# Mutational analysis of a minibinder against Chromosome segregation in meiosis protein 2

The target is Chromosome segregation in meiosis protein 2 from *Candida glabrata*.

Target sequence: MPPKRYDDLSLLTLWPVAPDIDLAQYIYQFLTSEVGTQTEKEVYFTDSINSFPIHQLQELVNESNQSIYENIKINTALDLHELSSIIKKNTESLILKKIQNKKTNDLKPFQILSVINGLDVMFRSTLVSFTNEQAHLMLRDVMLRLRQVCNEYDCSPLTFKIILLFNRSDVMELLPKQRHSAAHQQKKMKYNNAMEGNSVGEFVGKYYCDEVAQ

Starting binder sequence: SGLSSAARALLAAQARAAALKRRGITVDQIVFRRIPGTDWIDIILRLSDGREIIAAVADLRDKRGRRR

Here is the predicted structure of the unmutated complex.
């Protein structure tokens, strides 16, 4: 099931598998939601696998709202080091926007939806150049920095909320557990101790996310 | 059916961004900018030094990979 609408969305949400049409529809509904005509909206889409659902979004967009494409920014991050740099750059942009709004007394609501896809791929790519322990610490640092960005803007006209995309099969432990009873214990024998036997998605969902969209 | 003009254009822009990265040139963002008065959209690479490159142009009317 898709996450809640932006106004009810938690600051940091994990969304297990989003068929391209469902992801495109969520982005479309966010960008076209007309609670107030003065609310600015922007989507940051950061991924490692070039997965932005442009075709599905195109099927939803009509002649009267083609300007919504201009509110979408796509970032590519191949590993955790690059993701950290993108977060830093985005944070700097938010700080500048906040300063400019104060100078012009512009208190117009501004909603940012940040979607991150392929965090598991970024983690695996990080292992090419870093030890498992180093990559794990980089993942924790990234997640804490994402939390910090969300918290910084939680009570201001400018808001920043994050959705993490993961394949459903990679986050089974976060879902209703009735399907695991028989084979569950045998799978845990082979898990990496730093991740406590979890996939990347299970680890971040357990320790860093406010909510899992079900 | 085939890829739309926008899907092909985005793939081309992503490929060009990857090529620039292999040459040590950082691409910060891929953005879209509508060409006023048309159904055309530019797919733009924003570089870390502030430059913008128009990497591809897409016809938003072409949802199924038309040849014309």
């Amino acid at each position: 099931m898709p996450p809640k609408r932006y106004d009810d969305l938690s600051l940091l949400t994990l969304w297990p598998v989003a068929p391209d049409i469902d992801l495109a529809q969520y982005i479309y509904q966010f960008l076209t939601s007309e609670v107030g005509t003065q609310t600015e909206k922007e989507v940051y889409f950061t991924d490692s696998i070039n997965s932005f659902p442009i075709h599905q979004l195109q099927e939803l967009v009509n002649e009267s709202n083609q300007s919504i494409y201009e509110n979408i920014k796509i970032n590519t991050a191949l590993d955790l080091h690059e993701l950290s740099s993108i977060i830093k750059k985005n944070t700097e942009s938010l700080i500048l926007k906040k300063i400019q709004n104060k100078k012009t007394n512009d208190l117009k609501p501004f909603q940012i939806l940040s979607v991150i896809n392929g965090l598991d791929v970024m983690f695996r790519s990080t292992l090419v150049s870093f030890t498992n322990e180093q990559a794990h610490l980089m993942l924790r640092d990234v997640m804490l920095r994402l939390r910090q960005v969300c918290n910084e803007y939680d009570c201001s006209p400018l808001t920043f909320k994050i959705i993490l995309l993961f394949n459903r099969s990679d986050v089974m432990e976060l879902l209703p557990k009735q399907r695991h009873s028989a084979a569950h214990q045998q799978k845990k024998m082979k898990y990496n101790n730093a991740m406590e036997g979890n996939s990347v998605g299970e680890f971040v969902g357990k320790y860093y996310c406010d909510e899992v969209a079900q | 059916s085939g890829l739309s003009s926008a899907a092909r254009a985005l793939l081309a822009a992503q490929a060009r961004a990857a090529a620039l990265k292999r040459r040590g040139i950082t691409v910060d963002q891929i953005v879209f900018r509508r060409i006023p008065g048309t159904d055309w959209i530019d797919i733009i690479l924003r570089l870390s030094d502030g430059r913008e490159i128009i990497a591809a142009v897409a016809d938003l009317r072409d949802k199924r990979g038309r040849r014309r």

All structures and binding outcomes described here are computed predictions, and none has been tested by experiment.

## 1. F32->V

Binder F32, on the first strand, packs against target I54, Y69, I72 and I74. As a result of F32->V, predicted affinity falls sharply, and the starting binder remains the parent sequence. The mutant cannot be placed reliably on the target. Valine is probably too short to span the hydrophobic patch that the phenyl ring covers.

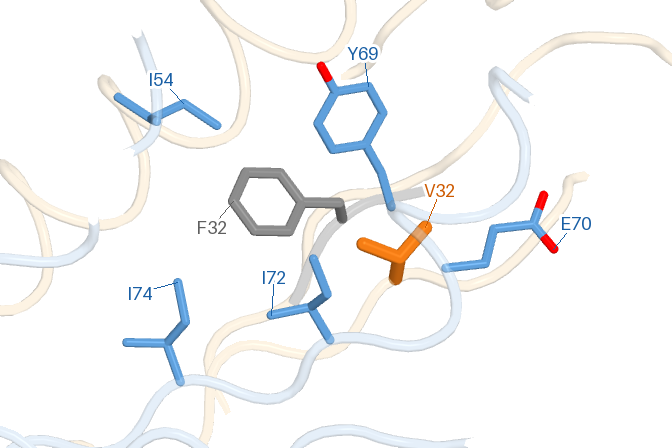
F32->V is shown with the old side chain in gray, the new one in orange, and target I54, Y69, E70, I72 and I74 in blue. Each close-up shows one of several predicted models, with close polar atoms joined by dashes; the text goes by what most predictions agree on, which may be fewer bonds.

## 2. S4->D

Binder S4, in the N-terminal loop, hydrogen-bonds to target Q58. The S4->D mutation compromises predicted affinity and is discarded. The aspartate touches and hydrogen-bonds to target H55 instead, and lies near target E59. Repulsion from that carboxylate and loss of the Q58 bond may outweigh the new contact.

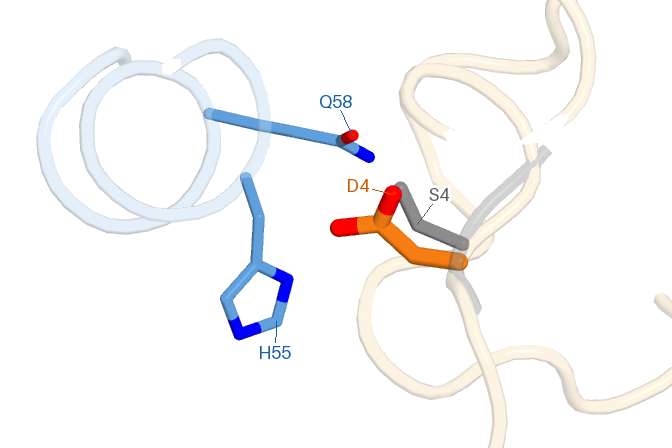
S4->D is shown with target H55 and Q58.

## 3. R34->L

Binder R34, on the first strand, rests against target E70 and makes a backbone hydrogen bond to it. The R34->L change is predicted to help binding greatly, and this design becomes the parent sequence.

Leucine keeps both E70 contacts and adds packing against target Q66. Binder D39 also gains a hydrogen bond to Q66, while binder I41 leaves target Y69. A compact nonpolar side chain seems to fit here better than a flexible arginine, which formed no salt bridge despite the nearby glutamate.

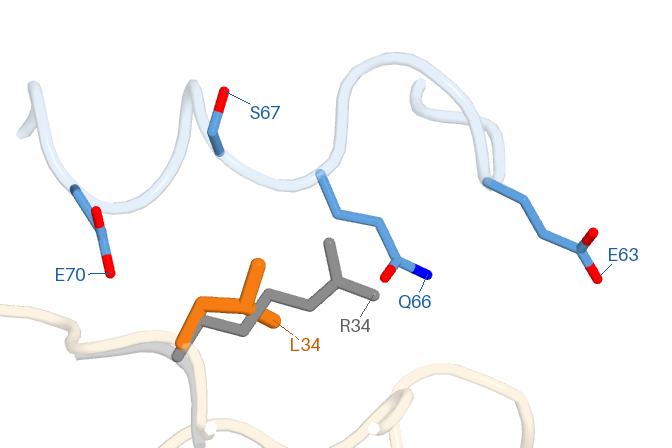
R34->L is shown with target E63, Q66, S67 and E70.

## 4. A6->L + L34->P + G65->A

In the binder, A6 on the helix touches target Q58, L34 contacts target Q66 and E70, and loop residue G65 has no stable partner. A6->L + L34->P + G65->A is expected to leave the strength of the complex about unchanged, so the parent sequence stands.

L6 reaches target I54 and Y69 as well as Q58, and A65 grazes target H55. Proline, which lacks an amide hydrogen, still touches E70 but loses the backbone bond and the Q66 contact. Gains on the helix may offset losses on the strand.

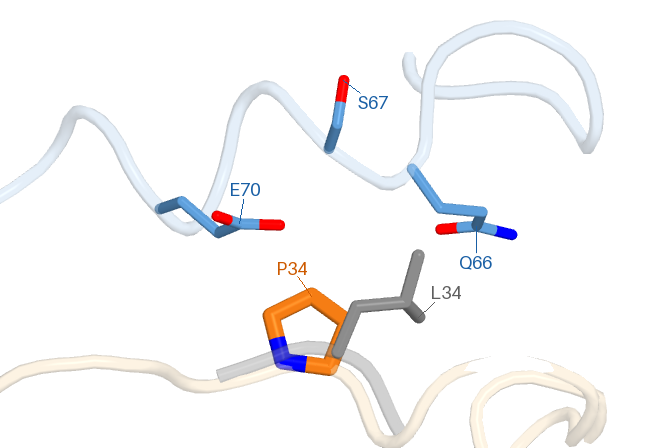
L34->P is shown with target Q66, S67 and E70.

## 5. F32->Y

F32->Y adds a hydroxyl to the binder ring that lies against target I54, Y69, I72 and I74. The predicted effect on affinity is strongly detrimental, and phenylalanine is retained. Tyrosine keeps only Y69 and I74, and binder L10 loses its own contact with I74. The hydrophobic patch probably cannot accommodate the extra polar group without disturbing the surrounding packing.

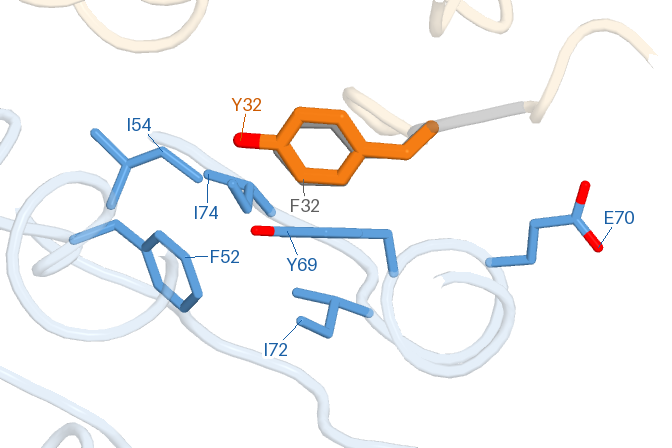
F32->Y is shown with target F52, I54, Y69, E70, I72 and I74.

## 6. A6->E

The methyl group of binder A6 sits against target Q58. As a result of A6->E, modelled affinity decreases, and the mutation is dropped.

Glutamate packs against target I54 and Q58 and hydrogen-bonds to target Y69. However, binder S4 loses its bond to Q58, and binder L10 and L34 part from target F52 and Q66, respectively. Placing a charge beside a hydrophobic patch may cost more than the new hydrogen bond returns.

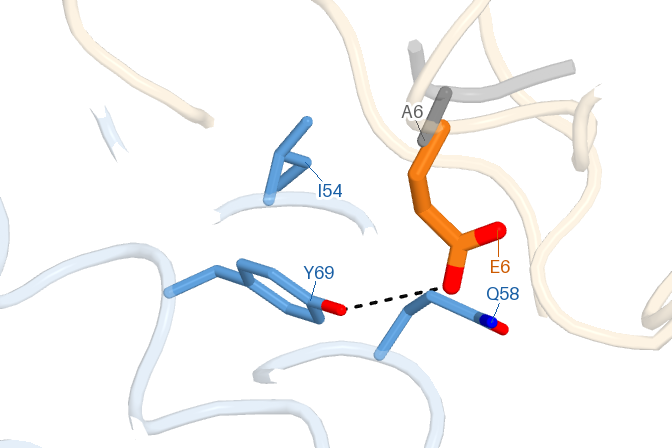
A6->E is shown with target I54, Q58 and Y69.

## 7. A6->H + A7->N + I30->L

On the binder helix, A6 touches target Q58, and A7 only brushes target I54 and Q58. On the first strand, I30 pairs backbone to backbone with target I74. The A6->H + A7->N + I30->L mutations severely compromise predicted affinity, and none is kept.

No dependable binding mode emerges. Larger polar residues may crowd the helix face, or losing the β-branched isoleucine may loosen the strand, but this design cannot separate those possibilities.

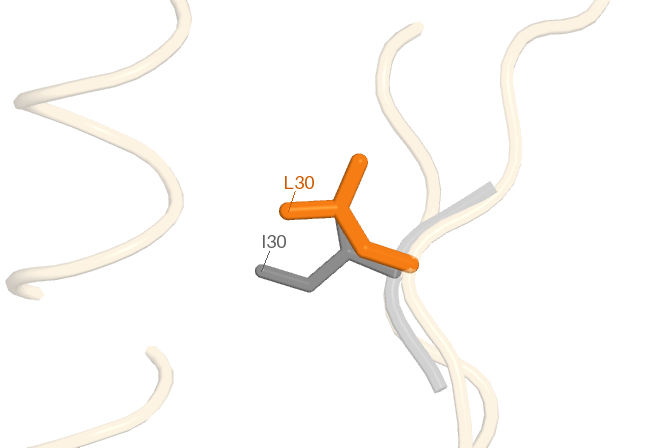
I30->L is shown with the old binder laid onto the new pose, with no target residue near enough to draw.

## 8. F32->V + L34->K + T38->S

Binder F32 covers target I54, Y69, I72 and I74, binder L34 contacts target Q66 and E70, and binder T38, in a loop, skims Q66. The F32->V + L34->K + T38->S change is predicted to hurt binding badly, leaving the parent sequence in place. The binder again has no well-defined position on the target. F32->V did this alone in design 1 and is probably sufficient here, so little can be learned about the other two mutations.

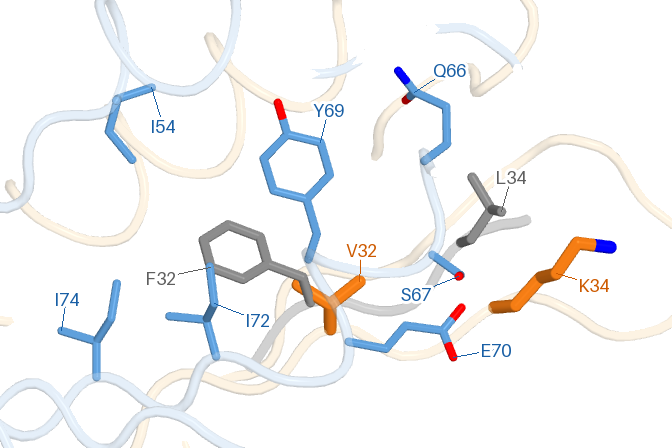
F32->V and L34->K are shown with target I54, Q66, S67, Y69, E70, I72 and I74.

## 9. A6->T + K21->N + L34->R

On the binder helix, A6 touches target Q58 and K21 forms a salt bridge with target E82, while binder L34 lies against target Q66 and E70. A6->T + K21->N + L34->R is expected to weaken the complex greatly and is not adopted.

T6 contacts target I54 and Q58 and hydrogen-bonds to the latter. N21 has no lasting contact, R34 keeps only its backbone bond to E70, and binder F32 loses target I54 and I72. Undoing the mutation of design 3 and removing the salt bridge are both plausible contributors.

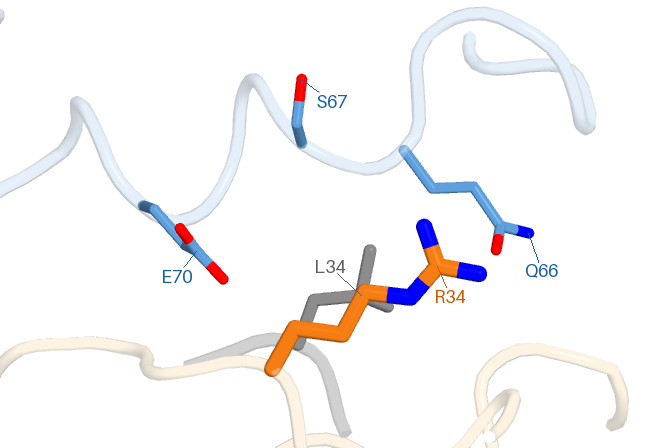
L34->R is shown with target Q66, S67 and E70.

## 10. A6->L

A6->L, now made alone, enlarges the binder helix residue that touches target Q58. Its predicted effect on affinity is beneficial, and it joins R34->L in the parent sequence.

Leucine spans target I54, Q58 and Y69, probably extending the hydrophobic cluster around binder F32 without the charge that glutamate brought. Nearby contacts rearrange: binder L34 gains target S67 and binder I41 regains Y69, while binder L10 loses target F52. This result suggests that the accompanying mutations in design 4 cancelled a benefit from L6.

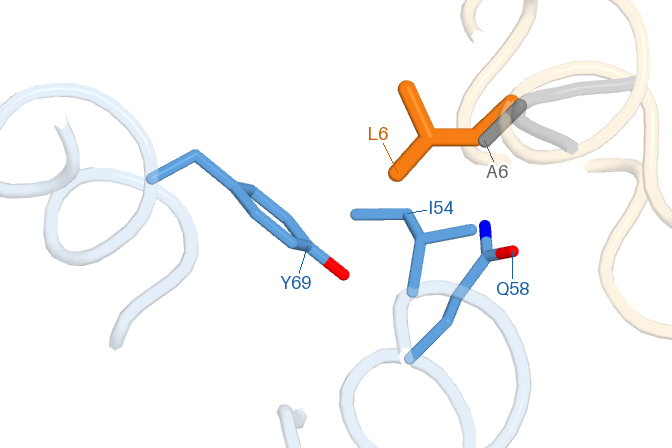
A6->L is shown with target I54, Q58 and Y69.

## 11. S4->E + I30->Y + K63->W

Binder S4 hydrogen-bonds to target Q58, binder I30 pairs with the backbone of target I74, and binder K63, in the C-terminal loop, leans on Q58. As a result of S4->E + I30->Y + K63->W, computed affinity decreases, and the design is set aside.

E4 makes no stable contact. Y30 keeps the backbone bond and packs against I74, which binder L10 no longer touches, while W63 stays against Q58. Design 2 also lost the S4 bond and this L10 contact, so either loss may matter, although no mutation is isolated here.

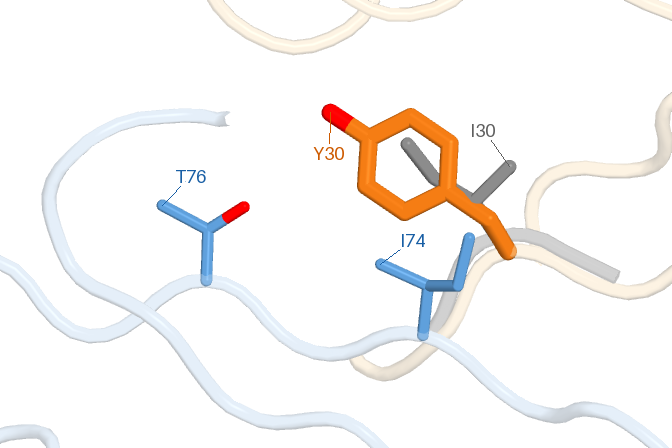
I30->Y is shown with target I74 and T76.

## 12. A17->E + K21->R + I43->V

Binder A17, on the helix, and I43, on the second strand, have no persistent target contacts, whereas binder K21 touches target L78 and forms a salt bridge with target E82. The A17->E + K21->R + I43->V mutations boost predicted affinity, and all three enter the parent sequence.

E17 gains a hydrogen bond to target T76, R21 preserves both lysine contacts, and V43 remains off the interface. Binder F32 loses target I72, so that contact appears dispensable. The T76 bond is a plausible source of the gain, but the credit belongs to the set.

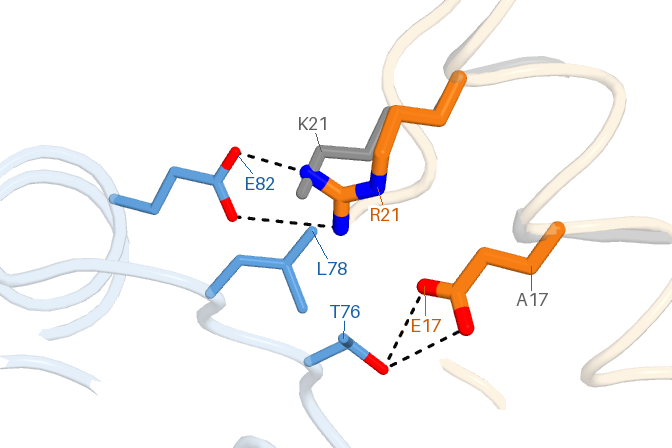
K21->R and A17->E are shown with target T76, L78 and E82.

## 13. W40->Y

Binder W40, on the second strand, does not consistently touch the target. The W40->Y change is predicted to be roughly neutral for binding and is not carried forward. Tyrosine likewise finds no partner, which probably explains the tolerance. Two contacts disappear at little apparent cost: binder D28 packing against target K89, and the bond from binder K63 to the backbone of target Q58.

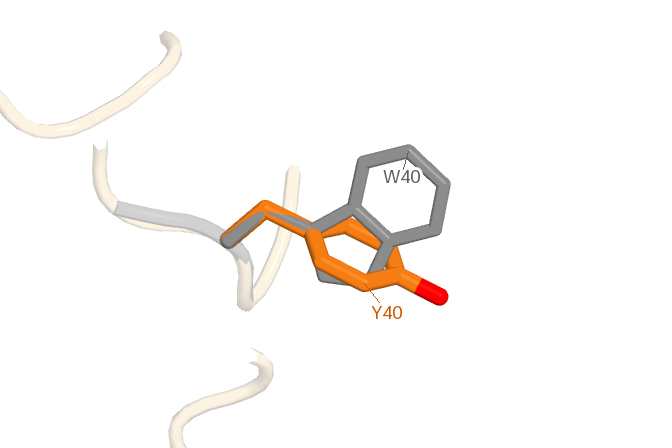
W40->Y is shown with no target residue close enough to draw.

## 14. Q14->E

Binder Q14, midway along the helix, packs against target N50. Q14->E is expected to strengthen the complex slightly and is added to the parent sequence. The similarly shaped glutamate keeps the N50 contact, and binder V31 regains a contact with target K73. No new hydrogen bond or salt bridge appears, so the contacts do not clearly explain this small gain.

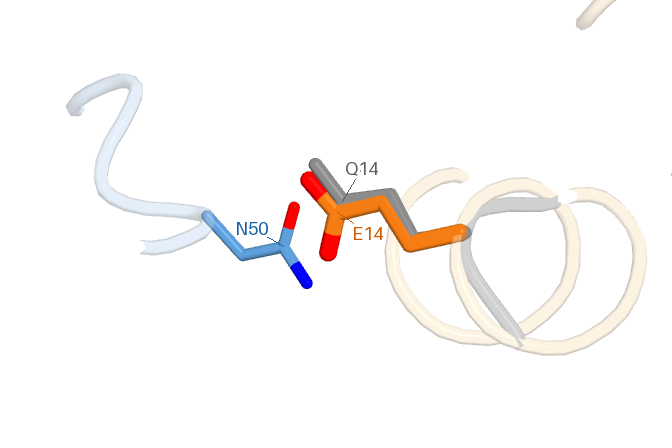
Q14->E is shown with target N50.

## 15. K63->V

Binder K63 lies against target Q58 and hydrogen-bonds to the backbones of target Q58 and V61. Essentially no effect on affinity is expected from K63->V, and the parent sequence keeps lysine. Valine only grazes Q58, but binder R68 gains packing and a salt bridge with target E63. The C-terminal loop may be flexible enough to exchange one attachment for another.

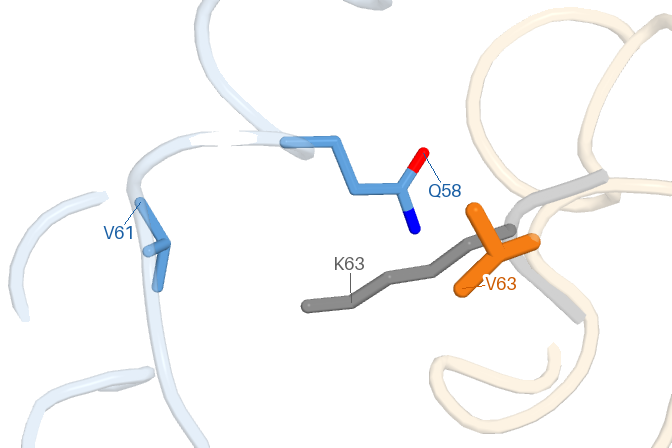
K63->V is shown with target Q58 and V61.

## 16. Q29->E

Binder Q29, on the first strand, packs against target K73. As a result of Q29->E, predicted affinity decreases, and glutamine stays.

Glutamate forms no salt bridge with K73 and makes only glancing contact with it and with target I74 and N75. Binder V31 also loses K73, and binder D39 comes near the like-charged target E63. The new carboxylate may pay a desolvation cost without gaining a partner.

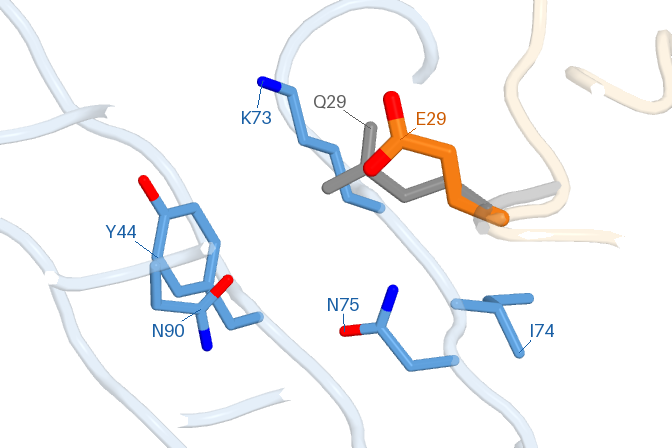
Q29->E is shown with target Y44, K73, I74, N75 and N90.

## The final design and what the predictions favor

The best sequence is design 14, which carries A6->L + Q14->E + A17->E + K21->R + R34->L + I43->V. Its interface is modelled with confidence, and it is predicted to bind far better than the starting binder.

Final binder sequence: SGLSSLARALLAAEAREAALRRRGITVDQIVFRLIPGTDWIDVILRLSDGREIIAAVADLRDKRGRRR

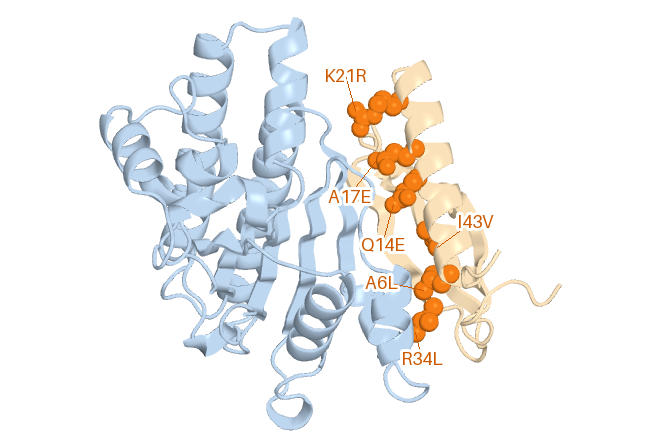
The final complex is shown with the target in pale blue, the binder in pale orange, and the side chains that differ from the start as orange spheres.

The predictions favor a binder whose first strand is held by backbone hydrogen bonds from D28, I30 and L34 to target N75, I74 and E70, respectively. Beside these bonds, binder F32, L6 and L10 together cover the hydrophobic patch of target F52, I54, Y69 and I74. Position 32 strongly prefers phenylalanine to either valine or tyrosine. Leucine at position 34, against target Q66, S67 and E70, gives the largest predicted gain, and leucine at position 6 adds to it.

Around this core, the models favor polar binder residues: serine at 4 for target Q58, neutral glutamine at 29 for target K73, and a basic residue at 21 for target E82. Glutamate is slightly preferred at 14, while glutamate at 17, bonded to target T76, is supported only as part of a combination. Binder positions 40 and 63 tolerate the single substitutions tested.

The predictions argue against acidic residues at binder positions 4, 6 and 29, against arginine at 34, and, more tentatively, against proline at 34, which removes a backbone bond. Above all, they disfavor shrinking the side chain at position 32 or adding a hydroxyl to its ring.